The surface this nanobody covers has two parts: an exposed β-strand that runs into a loop, and a helix lying alongside it. They belong to a KTSC domain-containing protein from Agrilactobacillus composti. Every structure here is a computer model, and every binding outcome is predicted from those models, not measured.

Target sequence: MIQLIELKLLSQSGNIVTYEFIVESEQRGQVQYNFESGQYRVEQQTITKYPTSYLVHLIAKLAEFSNLNQFPNSYTIAWY

Starting nanobody: EVQLVESGGGLVQAGGSLRLSCAASGFTFDPIIMTWYRQAPGKEREWVAAIDEDGGTAYADSVKGRFTISRDNSKNTVYLQMNSLKPEDTAVYYCNVLANISKGIYEDYWGQGTQVTVSS

This is the structural model for those sequences.
């Protein structure tokens, strides 16, 4: 079964990108990622039915975007 | 005061092993995800491995099968067992912890790093 996170770039200002993320087309959140410092801040629903492994994949993908110096306007993260 | 202290780095010959530790203290809230990153001289910081609060793990392709991440929740400590080390693994290894700091809000914290040097 493939797990999904959909990303939508909301803004980029200085060294900070802000993405909306949507877990399994159901649960929305936002992440601010500073690609210079590597610091991030996540906001999502306080009650979630999805395991924290989803956030692991989100964070790993943002680090990859930073290494490639490319922050797409939209992206779908998929894993098994 | 929140503190992340990495240890276990050192000099090792190629093919050898090291075990890194990162002890987290001073948290008033539970760590959710503990992550290892590394940065070699002149390169961008690279995500290496992560473990969530339920023990679920993920690894970068470059380390799969050689590195194992684990955590001891009773000590708020994450470990990185590094086997079959290669010169390419030479880097400063950093610990990162994502924690729930308020209802629905998560922020991360960084350690200061531990040097791993793999000689050929």
């Amino acid at each position: 079964m493939i797990q999904l996170i959909e990303l939508k770039l909301l803004s980029q200002s200085g060294n900070i990108v802000t993405y909306e993320f949507i877990v399994e087309s159901e649960q929305r959140g936002q992440v601010q990622y500073n690609f210079e410092s590597g610091q991030y801040r996540v906001e999502q629903q306080t009650i979630t039915k999805y395991p924290t492994s989803y956030l692991v994949h989100l964070i790993a993908k943002l680090a990859e975007f930073s290494n490639l110096n490319q922050f797409p306007n939209s992206y779908t993260i998929a894993w098994y | 005061e929140v503190q992340l202290v990495e240890s276990g780095g050192g000099l090792v010959q190629a093919g050898g092993s090291l075990r890194l530790s990162c002890a987290a203290s001073g948290f008033t809230f539970d760590p959710i995800i503990m992550t290892w990153y590394r940065q070699a001289p002149g390169k961008e910081r690279e995500w290496v491995a992560a473990i969530d609060e339920d023990g679920g793990t993920a690894y970068a392709d470059s380390v799969k099968g050689r590195f194992t991440i684990s955590r001891d929740n009773s000590k708020n400590t994450v470990y990185l067992q590094m086997n079959s080390l290669k010169p390419e693994d030479t880097a400063v290894y950093y610990c990162n912890v994502l924690a729930n700091i308020s209802k629905g809000i998560y922020e991360d914290y960084w350690g200061q790093g531990t040097q791993v040097t793999v000689s050929s």

Numbering runs sequentially along each chain, with no antibody scheme. At the start, the binder's CDR3 loop follows the target from Gln39 to Thr46, while CDR1, CDR2 and part of the framework face the helix. Each step alters the parent, meaning the best design so far.

## Step 1: Ile105→Phe

Swapping Ile105 for Phe in CDR3 lowers predicted affinity. The isoleucine only grazes the target's Arg41, Val42 and Glu43, while the new ring rests against Glu43. A larger hydrophobic group may gain little among these charged neighbours, though the contacts don't explain the loss. Ile105 stays.

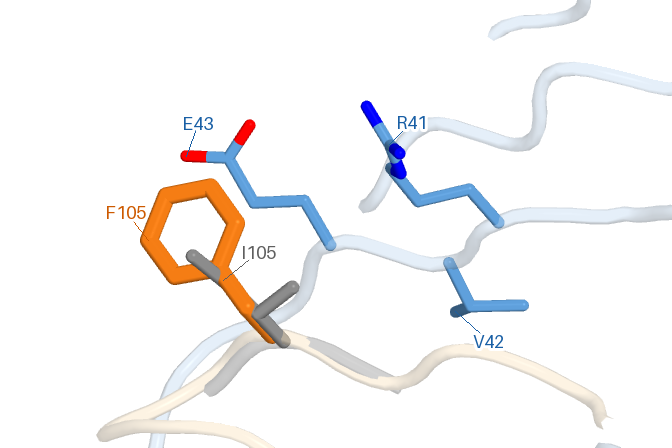
Ile105→Phe beside Arg41, Val42 and Glu43, with the old side chain in gray, the new one in orange and target residues in blue. Here and below, any dashes link polar atoms that lie close in one sampled model; the text counts only contacts that most of the models share.

## Step 2: Gly104→Leu

With Gly104→Leu, predicted affinity increases. Glycine offers only a backbone hydrogen bond to the target's Gln44. Leucine keeps it and reaches Thr46 and Ile47, probably burying nonpolar surface in that loop. The binder's Lys103 leaves Thr46 and its Tyr106 loses a hydrogen bond to Gln44, but on balance this becomes the parent.

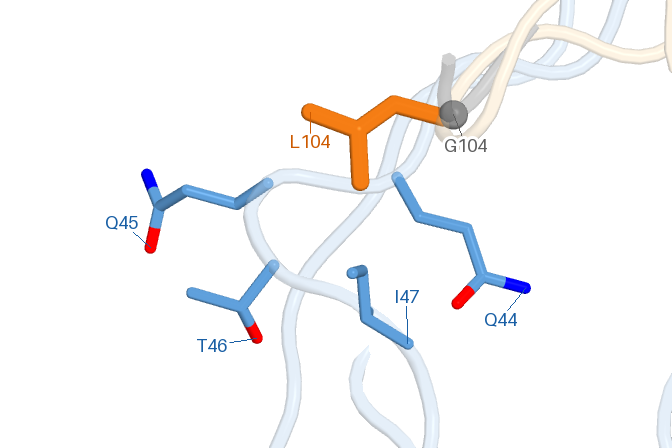
Gly104→Leu with the target's Gln44, Gln45, Thr46 and Ile47.

## Step 3: Tyr106→Ile

Tyr106→Ile underperforms in silico. The tyrosine spans both parts of the site, touching the target's Val42 and Gln44 on the strand and Leu55 on the helix. Isoleucine retains the backbone bond to Val42, but its side chain meets only Leu55, suggesting a poorer fit between the two. The parent is unchanged.

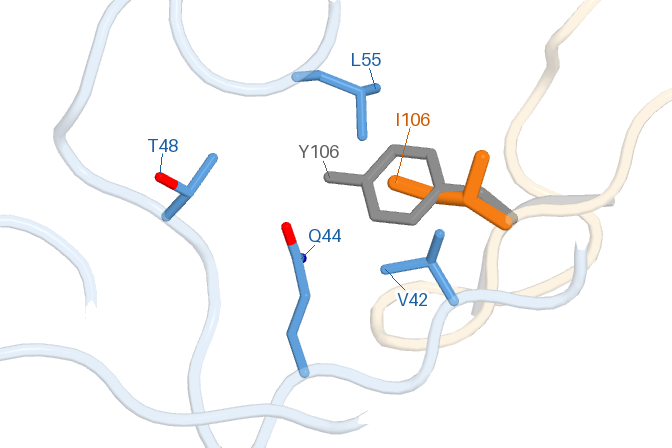
Tyr106→Ile among the target's Val42, Gln44, Thr48 and Leu55.

## Step 4: Leu104→Pro and Tyr106→Phe

Together, Leu104→Pro and Tyr106→Phe come out far behind in the prediction. The model cannot place this binder reliably, so there are no new contacts to read. Proline lacks a backbone NH and could disrupt pairing with the target's Gln44, but this step cannot separate the swaps. Both are dropped.

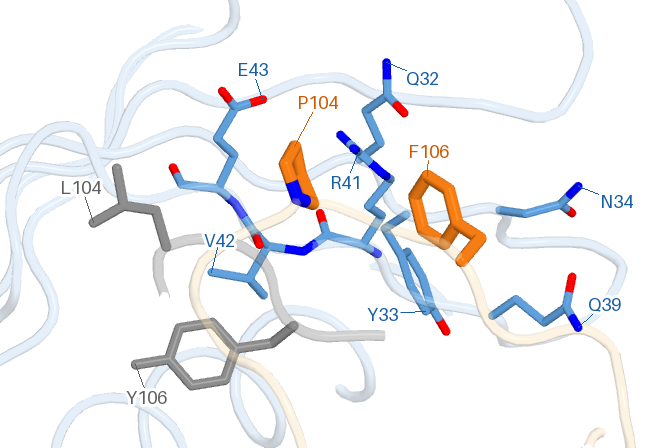
Leu104→Pro and Tyr106→Phe overlaid on the parent's pose, near target residues including Gln39, Arg41, Val42 and Glu43.

## Step 5: Ile32→Val and Asp108→Ala

The modelled interface improves with Ile32→Val and Asp108→Ala. In CDR1, valine touches the target's Thr52 as isoleucine did. Alanine gives up aspartate's side-chain bond to the Tyr40 backbone but keeps the main-chain pairing, and its own backbone now bonds to the target's Gln39. The binder's Trp110 also gains a hydrogen bond to Gly38. Removing a charge from this close-fitting spot may help, though either swap could be responsible. Both carry forward.

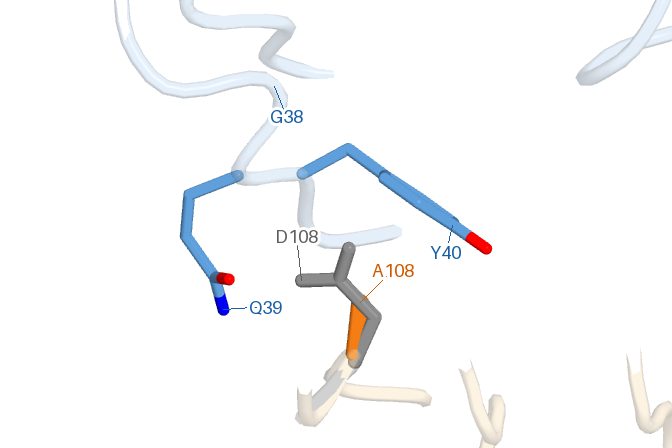
Asp108→Ala against the target's Gly38, Gln39 and Tyr40.

## Step 6: Ala50→Tyr and Glu53→Gln

Predicted affinity decreases sharply with Ala50→Tyr and Glu53→Gln in CDR2. Alanine barely reaches the target's Val56, whereas tyrosine presses against Val56 and Ser53. Glutamine loses the contact glutamate made with Thr52. Farther off, the binder's Glu44 leaves Asn67 and approaches the target's like-charged Glu64. The ring may be crowding the helix, but neither swap is tested alone, and neither is kept.

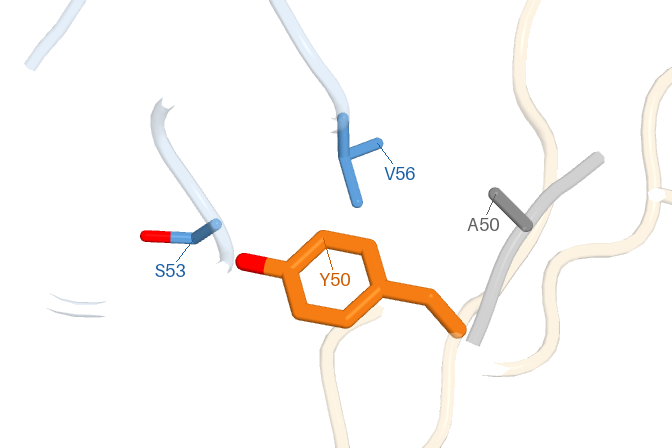
Ala50→Tyr facing the target's Ser53 and Val56.

## Step 7: Glu53→Asp and Ala108→Ser

Glu53→Asp with Ala108→Ser leaves predicted affinity about level. Aspartate turns a simple contact with the target's Thr52 into a hydrogen bond, and serine adds one to the Tyr40 backbone. The binder's Trp110, however, loses its bond to Gln39. New polar contacts may only repay the cost of displacing water, and the parent stands.

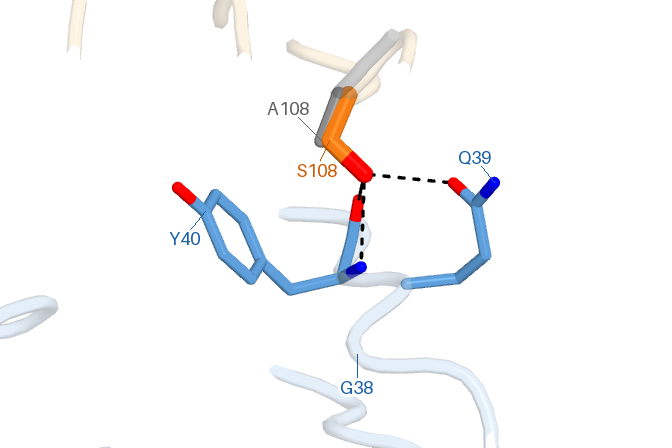
Ala108→Ser next to the target's Gly38, Gln39 and Tyr40.

## Step 8: Tyr106→Pro and Glu107→Pro

With Tyr106→Pro and Glu107→Pro, the modelled interface deteriorates badly. The backbone bond to the target's Val42 and the salt bridge to Arg41 disappear, and the binder adopts a different pose, its prolines just brushing Ser37 and Gln39. Consecutive prolines probably cannot sustain strand pairing. The pair is discarded.

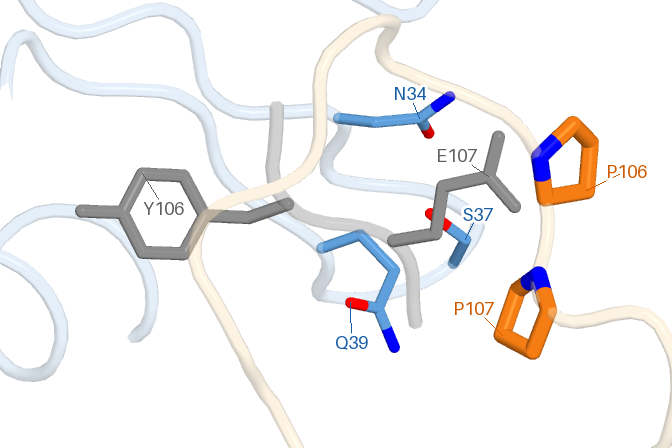
Tyr106→Pro and Glu107→Pro near the target's Asn34, Ser37 and Gln39, with the parent overlaid on the variant's pose.

## Step 9: Leu104→Phe and Tyr106→Val

Predicted affinity is much lower for Leu104→Phe with Tyr106→Val. In the parent, these positions cover the target's Val42, Gln44 to Ile47, and Leu55. The variant yields no trustworthy pose, so contacts cannot show which swap is responsible. Neither is retained.

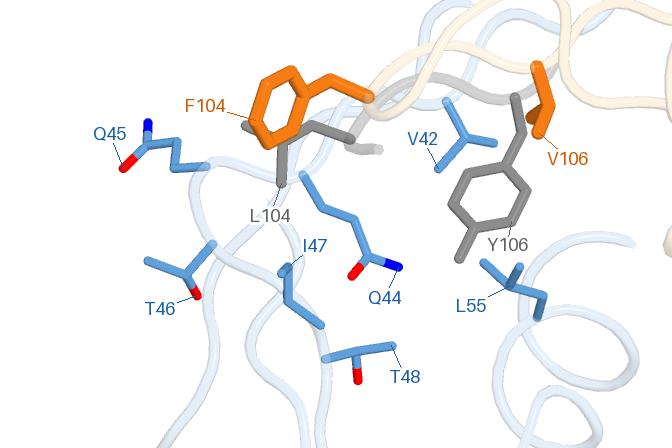
Leu104→Phe and Tyr106→Val with the target's Val42, Gln44 to Thr48, and Leu55.

## Step 10: Glu53→Asp and Glu107→Asp

Shortening two acids, Glu53→Asp and Glu107→Asp, makes no clear difference to predicted affinity. Asp53 again hydrogen-bonds to the target's Thr52, and Asp107 preserves the salt bridge to Arg41. That long, flexible arginine seems able to meet either acid. The parent keeps its glutamates.

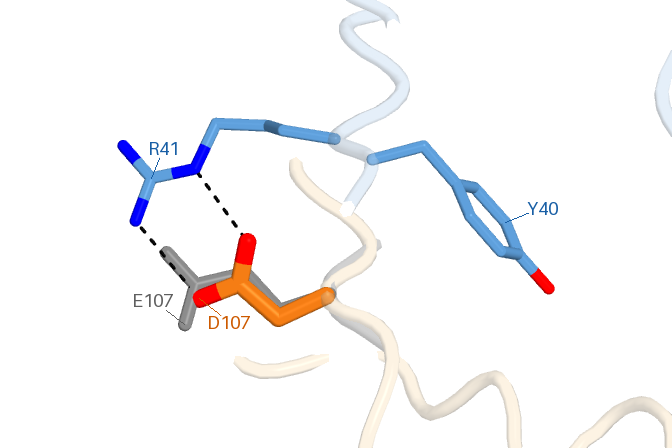
Glu107→Asp beside the target's Tyr40 and Arg41.

## Step 11: Val32→Ile and Tyr106→Val

Val32→Ile with Tyr106→Val underperforms heavily in silico. The restored isoleucine only skims the target's Thr52. Valine keeps the backbone bond to Val42 but loses tyrosine's packing against Val42, Gln44 and Leu55, and the binder's Asn96 lets go of Tyr40. An underfilled space at 106 would agree with step 3, although the swaps are not separated here. Both are set aside.

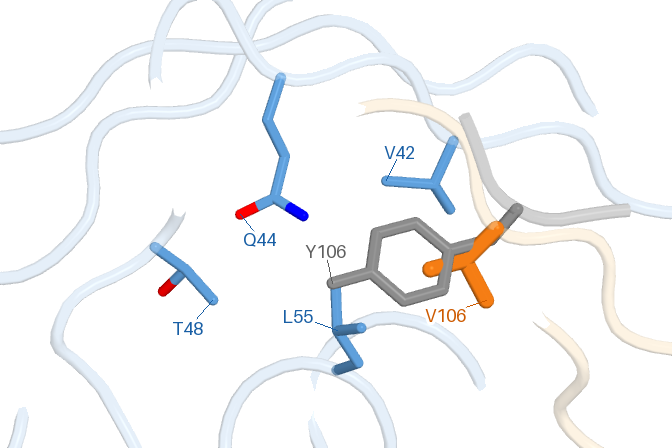
Tyr106→Val amid the target's Val42, Gln44, Thr48 and Leu55.

## Step 12: Leu104→Thr and Tyr106→Leu

Leu104→Thr and Tyr106→Leu finish roughly even with the parent in the prediction. Both backbone bonds survive. Threonine still meets the target's Gln44, Thr46 and Ile47, and leucine touches both Val42 and Leu55. Unlike isoleucine and valine, leucine branches away from the backbone, which may let it bridge strand and helix. The parent remains.

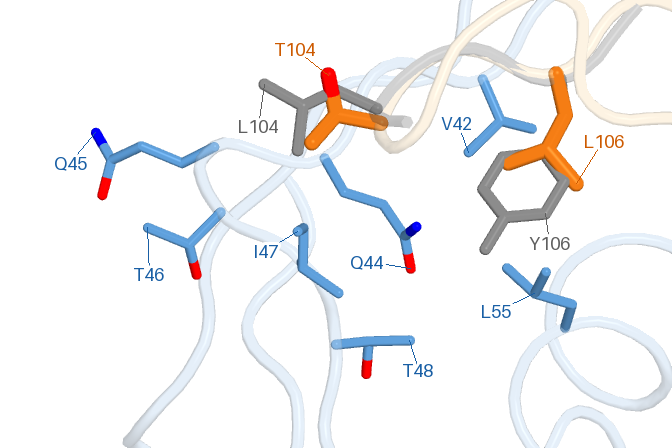
Leu104→Thr and Tyr106→Leu with the target's Val42, Gln44 to Thr48, and Leu55.

## Step 13: Asn96→Tyr

Asn96→Tyr brings a steep decrease in predicted affinity. Asparagine sits against the target's Tyr40 and hydrogen-bonds to it, while tyrosine abandons it for Ile59. The framework contacts with Ser37 and Asn67 go too, and the binder's Glu44 again nears the target's Glu64. The position appears to need something compact, and Asn96 stays.

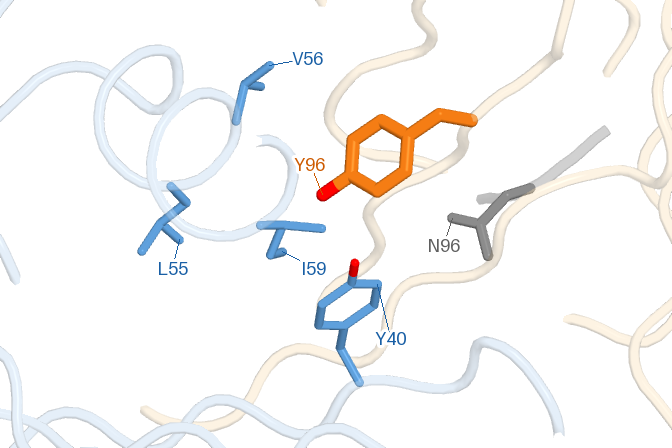
Asn96→Tyr with the target's Tyr40, Leu55, Val56 and Ile59.

## Step 14: Asn100→Arg and Lys103→Ala

Asn100→Arg with Lys103→Ala comes out ahead in the prediction. Asparagine had no consistent partner, and arginine only brushes the target's Thr52. Alanine touches Ile47 as lysine did. Elsewhere, the binder's Trp47 gains contact with Ala63 and its Val32 slips off Thr52. These small changes don't explain the gain, but both swaps enter the parent.

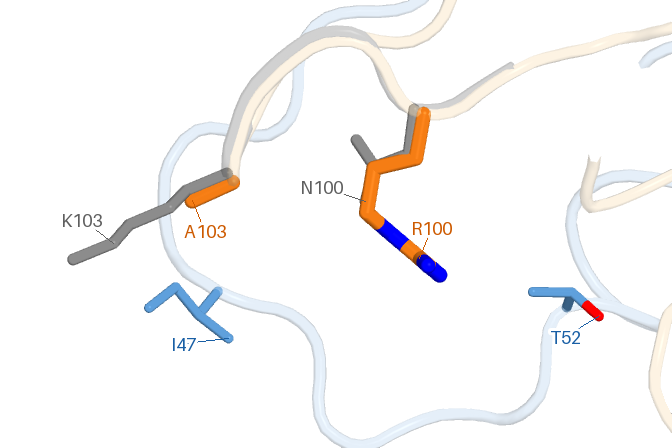
Asn100→Arg and Lys103→Ala near the target's Ile47 and Thr52.

## Step 15: Gly56→Tyr

Gly56→Tyr in CDR2 outperforms the parent in silico. Glycine made no lasting contact. Tyrosine lies across the target's Ser53, Val56 and His57 and hydrogen-bonds to the histidine, while the binder's Asp52 gains bonds to Thr52 and the Ser53 backbone. A ring with a polar tip seems well suited to this partly polar stretch of helix. The swap is carried forward.

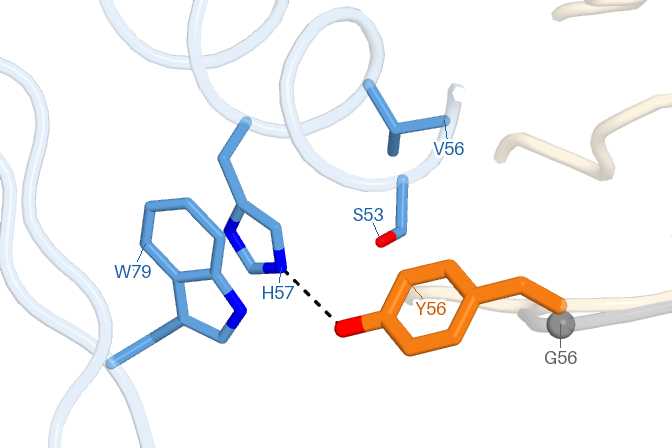
Gly56→Tyr with the target's Ser53, Val56, His57 and Trp79.

## Step 16: Tyr106→Phe

Predicted affinity holds about steady with Tyr106→Phe. Phenylalanine reproduces the backbone bond to the target's Val42 and the packing against Val42, Gln44 and Leu55. The hydroxyl therefore looks dispensable, which points to Pro104 as the likely trouble in step 4. The parent keeps tyrosine.

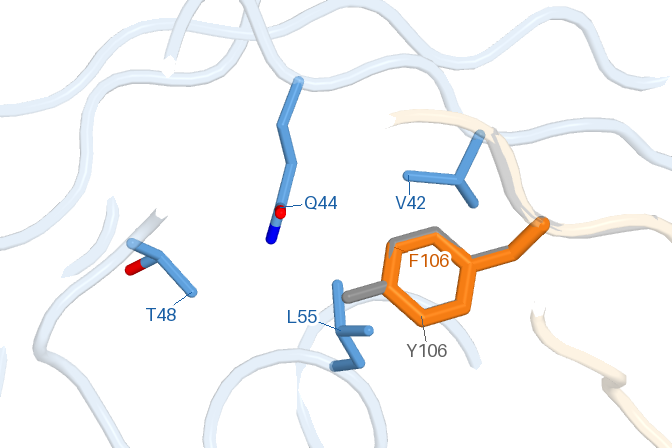
Tyr106→Phe among the target's Val42, Gln44, Thr48 and Leu55.

## Step 17: Ile33→Trp

Ile33→Trp in CDR1 leaves predicted affinity far lower. Isoleucine nestles against the target's Leu55 and Val56. Tryptophan loses Leu55, contacts Thr52, Ser53 and Val56, and hydrogen-bonds to Thr52. The whole binder shifts, parting from Ser37 and Asn67 and bringing its Glu44 near the target's Glu64. The ring is probably too large here, so Ile33 remains.

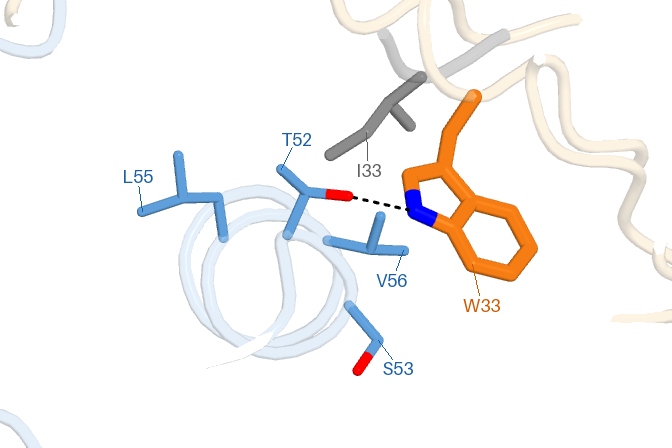
Ile33→Trp against the target's Thr52, Ser53, Leu55 and Val56.

## Step 18: Leu98→Met

With Leu98→Met, predicted affinity is essentially unchanged. Methionine keeps leucine's contact with the target's Tyr40 and extends to Leu55 and Ile59. The binder's Asn96, Leu104 and Tyr106 each lose some packing, which may cancel the benefit. Leucine is retained.

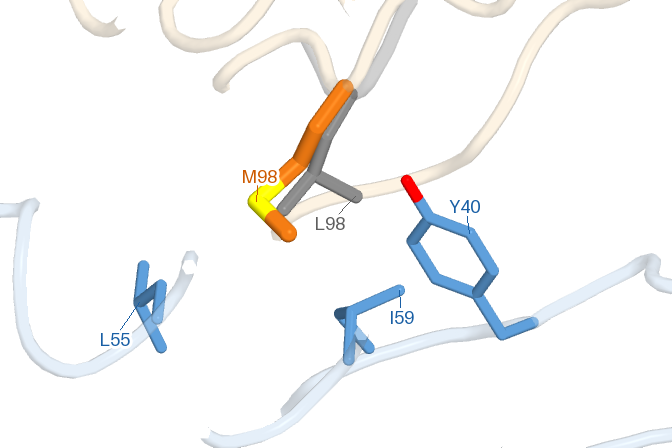
Leu98→Met with the target's Tyr40, Leu55 and Ile59.

## What the target asks of a binder

The best design overall comes from step 15 and carries Ile32→Val, Gly56→Tyr, Asn100→Arg, Lys103→Ala, Gly104→Leu and Asp108→Ala. Its interface is modelled with confidence, and its predicted affinity is far higher than the starting nanobody's.

Final nanobody: EVQLVESGGGLVQAGGSLRLSCAASGFTFDPVIMTWYRQAPGKEREWVAAIDEDGYTAYADSVKGRFTISRDNSKNTVYLQMNSLKPEDTAVYYCNVLARISALIYEAYWGQGTQVTVSS

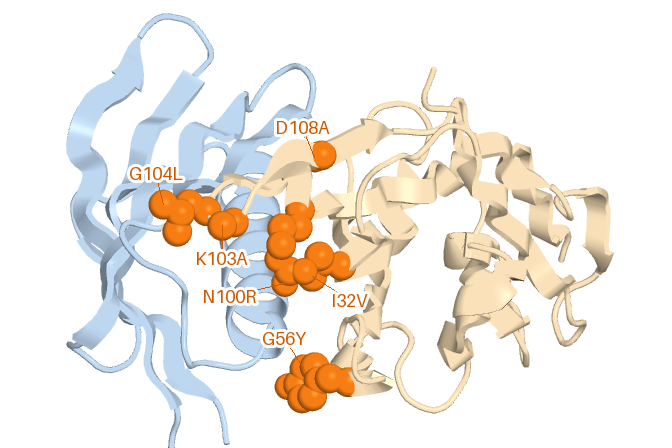
The final complex, with the target in pale blue, the binder in pale orange and side chains that differ from the start as orange spheres.

The predictions favor a CDR3 whose positions 104, 106 and 108 pair, backbone to backbone, with the target's Gln44, Val42 and Tyr40. Position 104 benefits from a side chain such as leucine that reaches Thr46 and Ile47. Position 106 should bridge Val42 and Leu55, as tyrosine, phenylalanine and apparently leucine can. Either acid at 107 serves Arg41, and alanine or serine fits at 108. Beside the target's Tyr40, the models favor compact, polar Asn96 and leucine or methionine at 98.

Along the helix, they favor a modest hydrophobic residue at binder position 33 and tyrosine at 56, where there is room to reach His57. They disfavor prolines in the pairing strand, isoleucine or valine at 106, and large rings at 33, 96, 105 and possibly 50. At 33, 96 and 50, those rings find new neighbours on the helix, but the binder loses its framework contacts with Ser37 and Asn67.